# A Helical Minibinder for the bS18 Alanine N-Acetyltransferase

The surface covered on the target, the bacterial [ribosomal protein bS18]-alanine N-acetyltransferase, consisted of strands and neighbouring loops, with aromatic and aliphatic side chains set among charged ones. A 94-residue minibinder lay against it.

Target: MRIERVSFPKPWTRAMFEGELKNPVSSAYTLKVRPDDDELAAYIVFWIVHGEAHILNIAVDPRWRGRGVASRLLGFVLQIMKRRMVYEVFLEVRVSNEYAKSLYKKFGFREAFIRRNYYGDEDAIVMVLDL

Starting binder: MVKIKFTKDPKEFVENSKENRHEWAEGLYEEAKNAEALEAEYEKVKEAFKKKLRELRAKANDLESQQLYLDLKDVFFDFAILMSLLIQKKKAEQ

Here is the predicted structure of the unmutated complex.
């Protein structure tokens, strides 16, 4: 299985995904290619802590890029967060990732902070959405 | 007792929190006689963290101060995760 990240340089491995699901504040949602297909088109992983959410990863299979899959999955998850009384959502994105920044801005995320050398070779922009 | 309020210097507080968050969580767990008591202590620490986070965010005007805020926010998320696990463990013991 291969999933292309929107906000991160590489997709999560199966072990990383399974390990994260043991975390009590973690949630994950997937989009399958077909209802009866084991192949994933996309997934999103996030934390919710006391009204604040942090999106850890959004990944889309390369074959499905450019079709609005990430946008649909993000929109769905933001509605879940709203129902769970989340009032603020955080994420990191590479400074150079104009596609992801543009996507997040469409949902109302704003660039708020910088994490220096977060990726080792590049700074991250922390983007924030008020719900 | 958690040592969150013993230092007024923001940088020192953040570094102490990064270093000691596990010991603080375990200490609260060991001292609490039941899950309700642990939840009550966590609520006090949570409010102290939230107060400090608001103070740091309001003063986050340059890269250095923004890093302090983000570091404390990361510590708070880690602490919240630890406390969630320990509360579950305390409930399972009852």
């Amino acid at each position: 299985m291969r999933i292309e990240r929107v906000s991160f340089p590489k997709p999560w491995t199966r072990a990383m995904f399974e390990g994260e699901l043991k975390n009590p504040v973690s949630s994950a949602y997937t989009l399958k290619v077909r209802p009866d297909d084991d192949e994933l088109a996309a997934y999103i992983v996030f934390w919710i802590v006391h009204g604040e959410a942090h999106i850890l990863n959004i990944a889309v299979d390369p074959r499905w890029r450019g079709r609005g899959v990430a946008s649909r999955l993000l929109g769905f998850v933001l509605q879940i967060m709203k129902r769970r009384m989340v009032y603020e959502v955080f994420l990191e994105v590479r400074v150079s990732n104009e596609y992801a920044k543009s996507l997040y801005k469409k949902f109302g995320f704003r660039e708020a902070f910088i994490r220096r050398n977060y990726y080792g070779d590049e700074d991250a922009i922390v983007m924030v959405l008020d719900l | 007792m958690v040592k969150i309020k013993f230092t007024k210097d923001p940088k020192e507080f953040v570094e102490n929190s990064k270093e000691n968050r596990h010991e603080w969580a375990e200490g609260l767990y060991e001292e609490a006689k039941n899950a309700e008591a642990l939840e009550a202590e966590y609520e006090k620490v949570k409010e102290a963290f939230k107060k400090k986070l608001r103070e740091l965010r309001a003063k986050a005007n340059d890269l250095e101060s923004q890093q302090l805020y983000l570091d404390l926010k990361d510590v708070f998320f880690d602490f919240a995760i630890l406390m969630s696990l320990l509360i579950q463990k305390k409930k399972a013991e009852q």

The binder's third helix made most of the contacts, reaching from target Phe113 and Arg115 past Trp47 and Val49 to the loop around Pro24. Its second helix met target His50. All structures and outcomes were computed by prediction, and none was measured. Each mutant was built on the running best, and all swaps were in the binder.

## p.Leu70Asp, p.Phe77Tyr and p.Ile81Phe

In this mutant, the predicted interaction with the target was greatly weakened. No reliable pose emerged. Leu70 had rested on target Phe113, Arg115 and Val126, while Phe77 and Ile81 shared target Trp47. Burying a carboxylate at position 70 was one plausible cost.

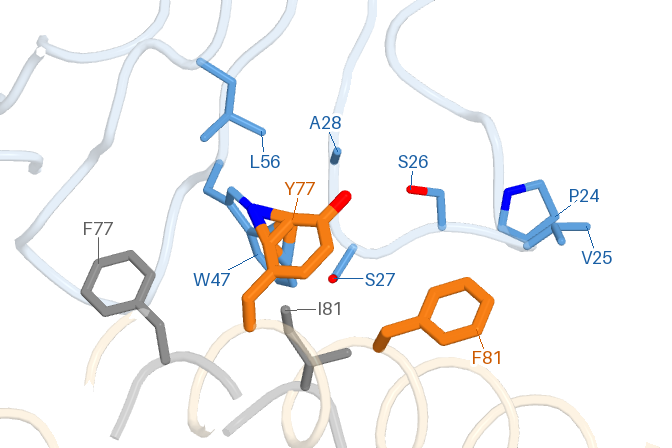
p.Phe77Tyr and p.Ile81Phe near target Val25 and Trp47, with old side chains gray, new ones orange and target residues blue. Throughout, dashed lines are the polar contacts of just the one model drawn; the discussion ignores those that don't recur across predictions.

## p.Leu63Gln and p.Gln67Leu

This mutant's predicted affinity came out far behind the running best, without a dependable pose. Leu63 had only grazed target Ile114, but Gln67 had hydrogen-bonded to that residue's backbone, which a leucine side chain cannot do.

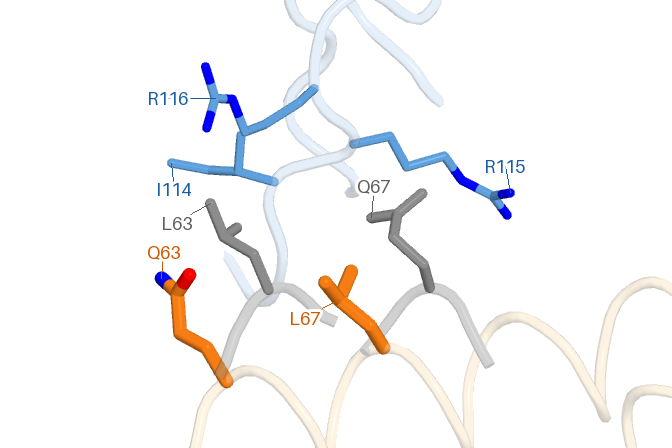
p.Gln67Leu and p.Leu63Gln beside target Ile114, Arg115 and Arg116.

## p.Tyr69Leu, p.Phe76His and p.Ile81Met

Binding, as modelled, was much weaker than that of the running best. Leu69 and Met81 kept their predecessors' partners. Phe76 had lain against target Val49 and His50, whereas the smaller, more polar histidine only brushed Val49 and Glu52. New salt bridges elsewhere apparently did not compensate.

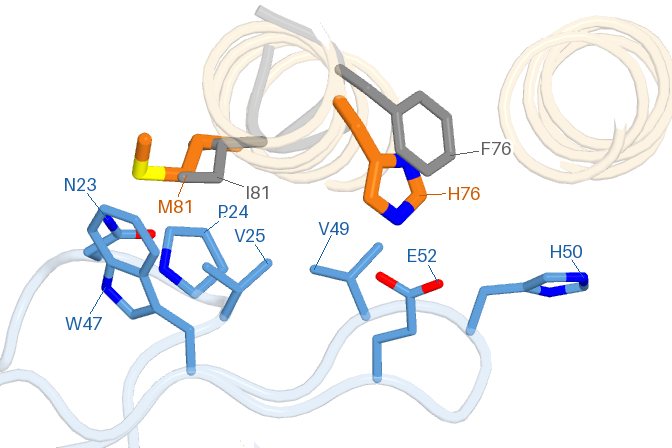
p.Ile81Met and p.Phe76His near target Trp47, Val49 and His50.

## p.Glu43Asp, p.Ile81Tyr and p.Leu82Glu

With these swaps, predicted binding improved. Ile81 had packed against target Asn23, Val25 and Trp47. Tyrosine still covered Asn23 and Trp47 and added hydrogen bonds to target Glu20 and, through backbone, Asn23. A ring with a polar tip seemed to suit this partly polar patch, although the swap was not tested alone. Positions 43 and 82 had no lasting contacts before or after. The mutant became the running best.

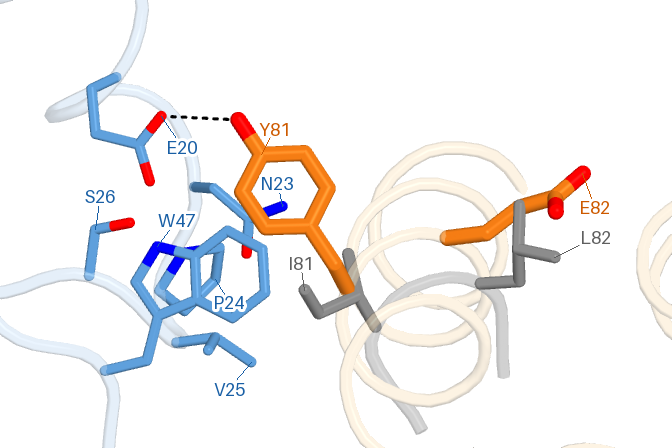
p.Ile81Tyr and p.Leu82Glu near target Glu20, Asn23 and Trp47.

## p.Tyr81Ile and p.Ser84Thr

Here the computed interaction was weakened. Isoleucine lay on target Val25 and Trp47 without tyrosine's hydrogen bonds, and Thr84 traded serine's bond to target Asn23 for packing on Pro24. Both swaps thus loosened the polar hold on that loop.

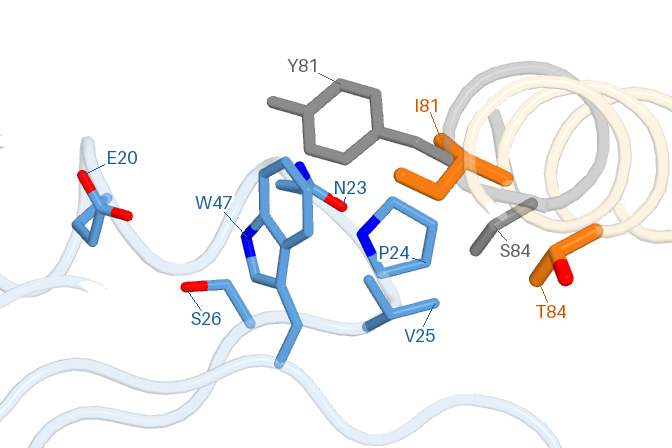
p.Tyr81Ile and p.Ser84Thr near target Asn23, Pro24 and Trp47.

## p.Glu64Asp, p.Lys73Leu and p.Tyr81Ile

Expected affinity fell far behind the running best, and the binder's placement was uncertain. Glu64 had lacked a stable partner, but the other swaps removed both Lys73's salt bridge to target Glu52 and Tyr81's hydroxyl. Their separate effects were unresolved.

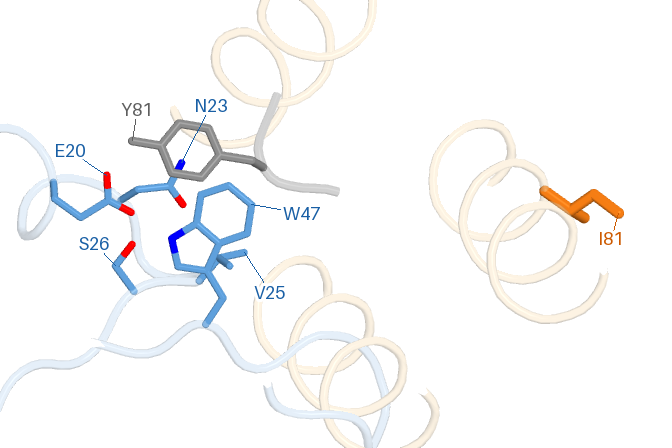
p.Tyr81Ile, overlaid on the earlier pose, near target Glu20, Asn23 and Trp47.

## p.Phe76Thr, p.Tyr81Arg and p.Leu85Glu

Predicted binding was far weaker than that of the running best, with no trustworthy pose. Polar or charged groups replaced side chains that had covered target Val49, Trp47 and Asn23, probably sacrificing too much nonpolar contact.

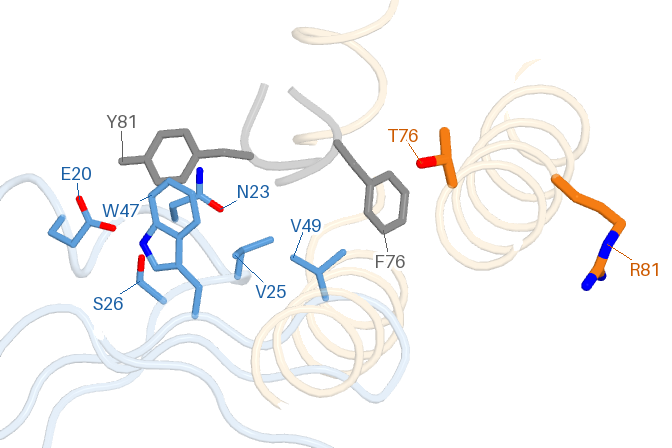
p.Tyr81Arg and p.Phe76Thr, overlaid on the earlier pose, near target Trp47 and Val49.

## p.Gln67Glu and p.Leu85Lys

For this pair, modelled binding suffered badly. Glu67 exchanged the hydrogen bond to the backbone of target Ile114 for a salt bridge with Arg116. Lys85 lost leucine's contact with target Asn23. These modest changes did not clearly explain so large a drop.

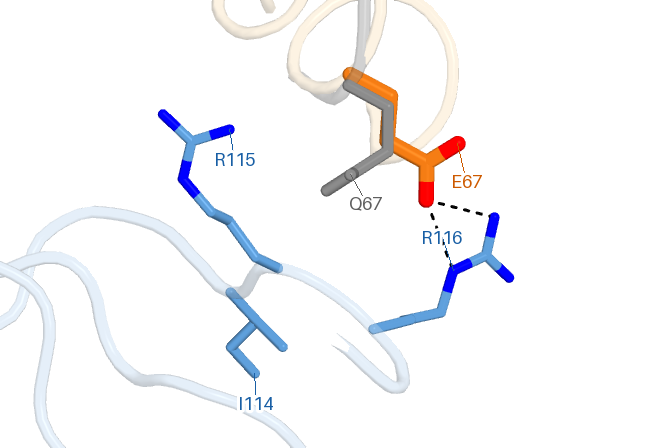
p.Gln67Glu beside target Ile114, Arg115 and Arg116.

## p.Lys46Met, p.Gln67Glu and p.Lys73Leu

In this mutant, the predicted interaction was strengthened. Met46 lay on target His50, as lysine had. Glu67 gave up the bond to target Ile114 and merely grazed Arg116. Leu73 lost the salt bridge to target Glu52 but stayed on Phe90, a natural partner for a nonpolar side chain. Binder Phe76 and Phe77 gained packing on target Glu52 and Ala53, respectively.

Two of these swaps had appeared in much weaker mutants, so their effects probably depended on the accompanying changes. All three were carried forward.

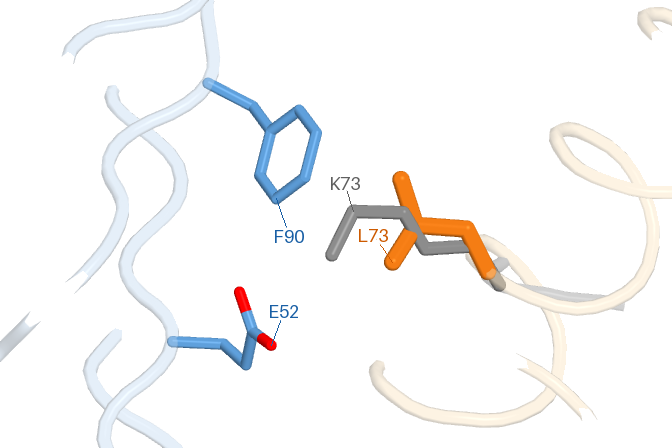
p.Lys73Leu beside target Glu52 and Phe90.

## p.Gln66Met, p.Leu70Gln and p.Asp74Gln

Computed affinity came out far behind the running best, and no pose was convincing. Gln66 and Leu70 had both covered target Phe113, while Asp74 had paired with target Arg115. Making position 70 polar and position 74 neutral probably undermined this end of the interface.

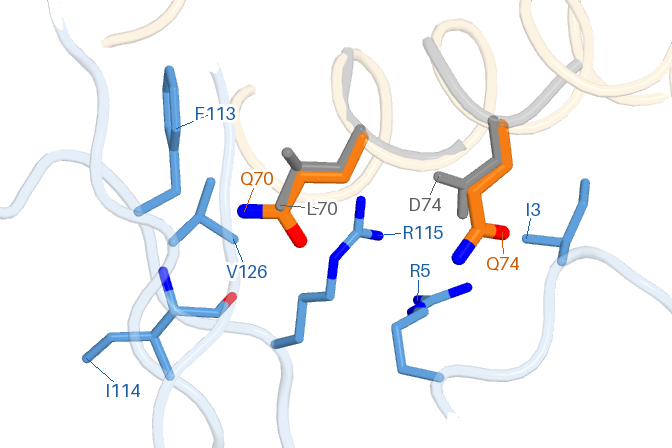
p.Leu70Gln and p.Asp74Gln, overlaid on the earlier pose, near target Phe113, Arg115 and Val126.

## p.Asp74Lys, p.Phe76Trp and p.Asp78Leu

This mutant was predicted to bind more weakly than the running best. Lys74 put a like charge near target Arg115, losing aspartate's salt bridge, although binder Glu67 now paired with that arginine. Trp76 kept target Val49 while exchanging Glu52 for His50, and Leu78 settled on target Trp47. The charge reversal may have outweighed the added packing.

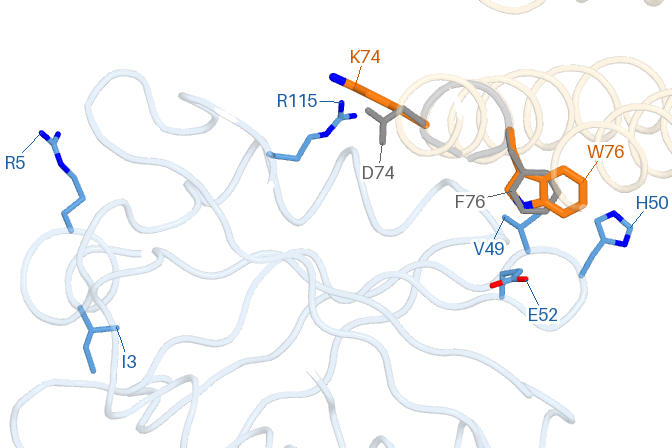
p.Phe76Trp and p.Asp74Lys near target Val49, His50 and Arg115.

## p.Glu67Trp, p.Tyr81Leu and p.Gln88Ile

With these swaps, expected binding suffered severely, leaving no reliable pose. Glu67 had made little contact. Tyr81 and Gln88, however, had hydrogen-bonded to target Glu20 and the backbone of Lys22, respectively, which their aliphatic replacements could not do.

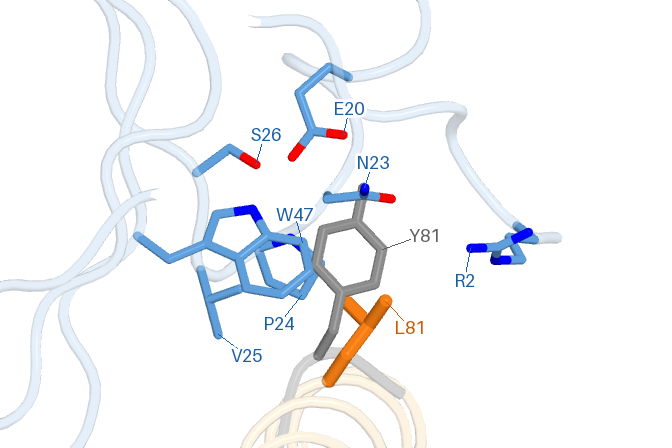
p.Tyr81Leu near target Glu20, Asn23 and Trp47.

## p.Tyr42Gln, p.Leu70Val and p.Phe77Tyr

The modelled interaction was greatly weakened, and the pose was undetermined. Tyr42 had packed against and hydrogen-bonded to target His50. Valine shortened position 70's reach toward target Phe113, and tyrosine may have forced a hydroxyl into Phe77's close surroundings of target Trp47, Val49, His54 and Phe90.

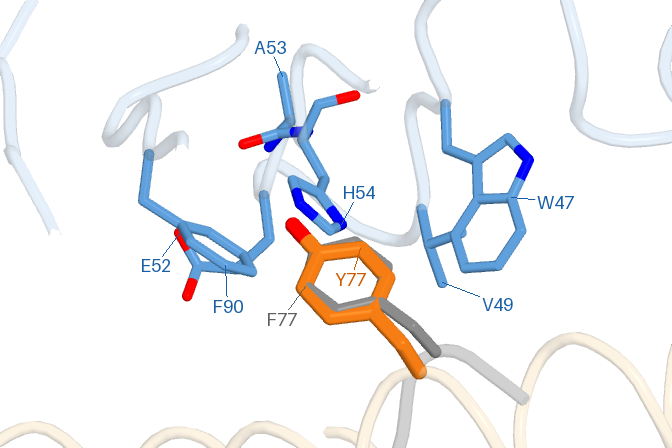
p.Phe77Tyr among target Trp47, Val49, His54 and Phe90.

## p.Leu70Arg and p.Phe77Leu

Predicted affinity trailed far behind the running best, with no credible pose. Arginine brought a positive charge to where Leu70 had packed against target Arg115, while leucine removed the ring central to the patch around target Trp47.

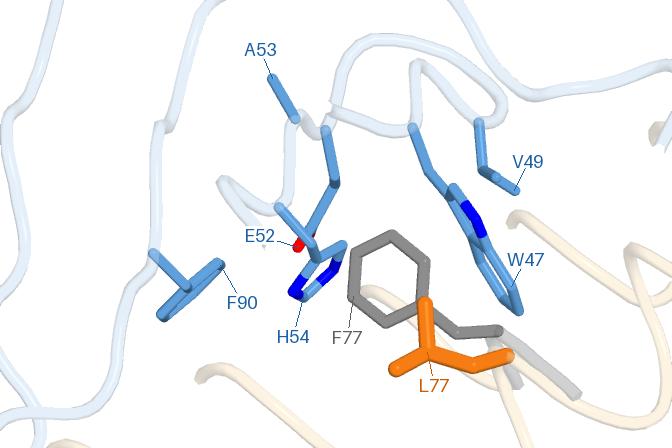
p.Phe77Leu among target Trp47, Val49, His54 and Phe90.

## p.Glu47Thr, p.Phe77Leu and p.Leu85Val

Computed binding was weaker than that of the running best. Leu77 retained only target Val49 and His54, suggesting that it underfilled the site. Thr47 lost a marginal contact with target His50, and Val85 met target Pro24 instead of Asn23. Because a pose survived here, p.Leu70Arg probably contributed to the preceding, larger loss.

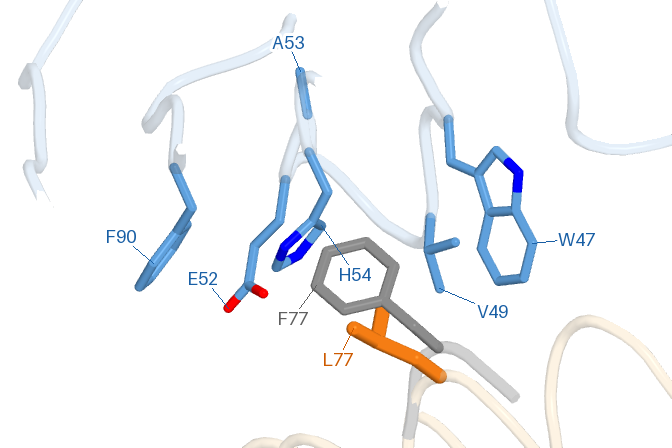
p.Phe77Leu near target Trp47, Val49 and His54.

## p.Arg21Tyr and p.Ala80Gly

For this pair, predicted binding improved. Position 21, in the first helix, had no persistent target contact either way. Ala80 had packed on target Val49, whereas glycine only skimmed Val25 and Val49. Binder Asp43 and Lys50 gained hydrogen bonds to target His50, while Tyr81 lost target Glu20. Removing the methyl may have let the helices reseat, but the cause was not isolated. Both swaps were kept.

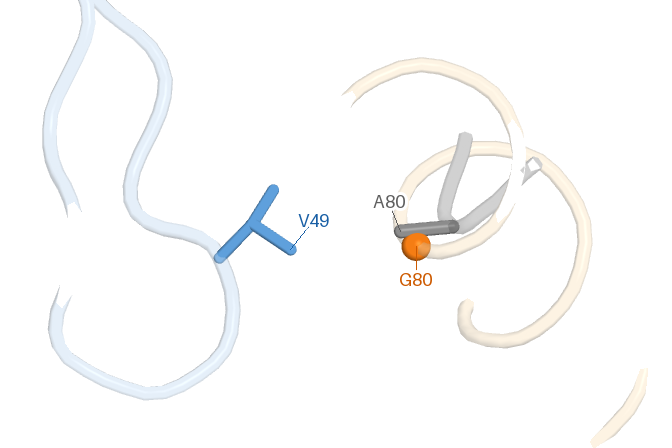
p.Ala80Gly beside target Val49.

## p.Tyr42Met, p.Tyr69Gln and p.Leu85Ile

In this mutant, the predicted interaction was greatly weakened, without a dependable pose. Tyr42 and Tyr69 had lain on target His50 and Phe113, and Leu85 on target Asn23. Losing both aromatic contacts was a plausible cause.

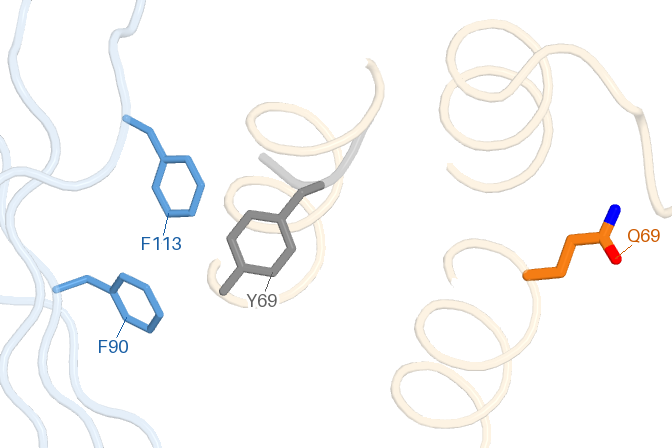
p.Tyr69Gln, overlaid on the earlier pose, near target Phe90 and Phe113.

## What the target wanted

The best design carried p.Arg21Tyr, p.Glu43Asp, p.Lys46Met, p.Gln67Glu, p.Lys73Leu, p.Ala80Gly, p.Ile81Tyr and p.Leu82Glu. It was predicted to bind far better than the starting binder, with a confidently modelled interface.

Final binder: MVKIKFTKDPKEFVENSKENYHEWAEGLYEEAKNAEALEAEYDKVMEAFKKKLRELRAKANDLESQELYLDLLDVFFDFGYEMSLLIQKKKAEQ

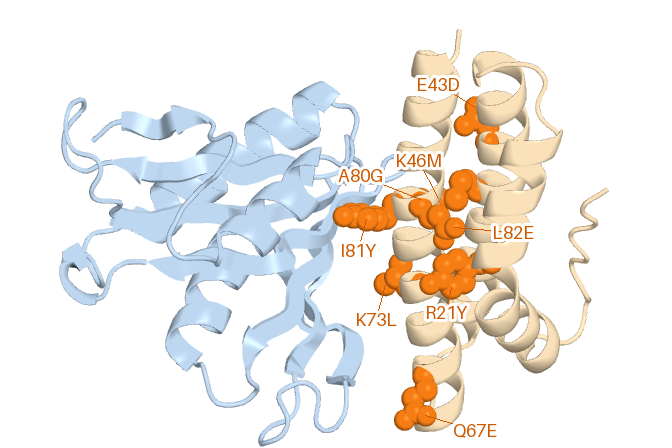
The final complex, with the target pale blue, the binder pale orange and side chains differing from the start as orange spheres.

Since swaps always came in groups, preferences at single positions remained inferences. The predictions favored a nonpolar core along the third helix: Tyr69 and Leu70 on target Phe113, Leu73 on Phe90, Phe76 on Val49, and Phe77 across the patch around Trp47. Tyr81 suited target Asn23 and Trp47, even without its bond to Glu20, and Leu85 also covered Asn23.

Around that core, they favored acidic Asp74 opposite target Arg115, with Tyr42, Asp43, Met46 and Lys50 providing packing and hydrogen bonds to target His50. They disfavored mutants that shortened Leu70 or made it polar, replaced Phe76 or Phe77, removed the charge of Asp74, or gave up the ring of Tyr81.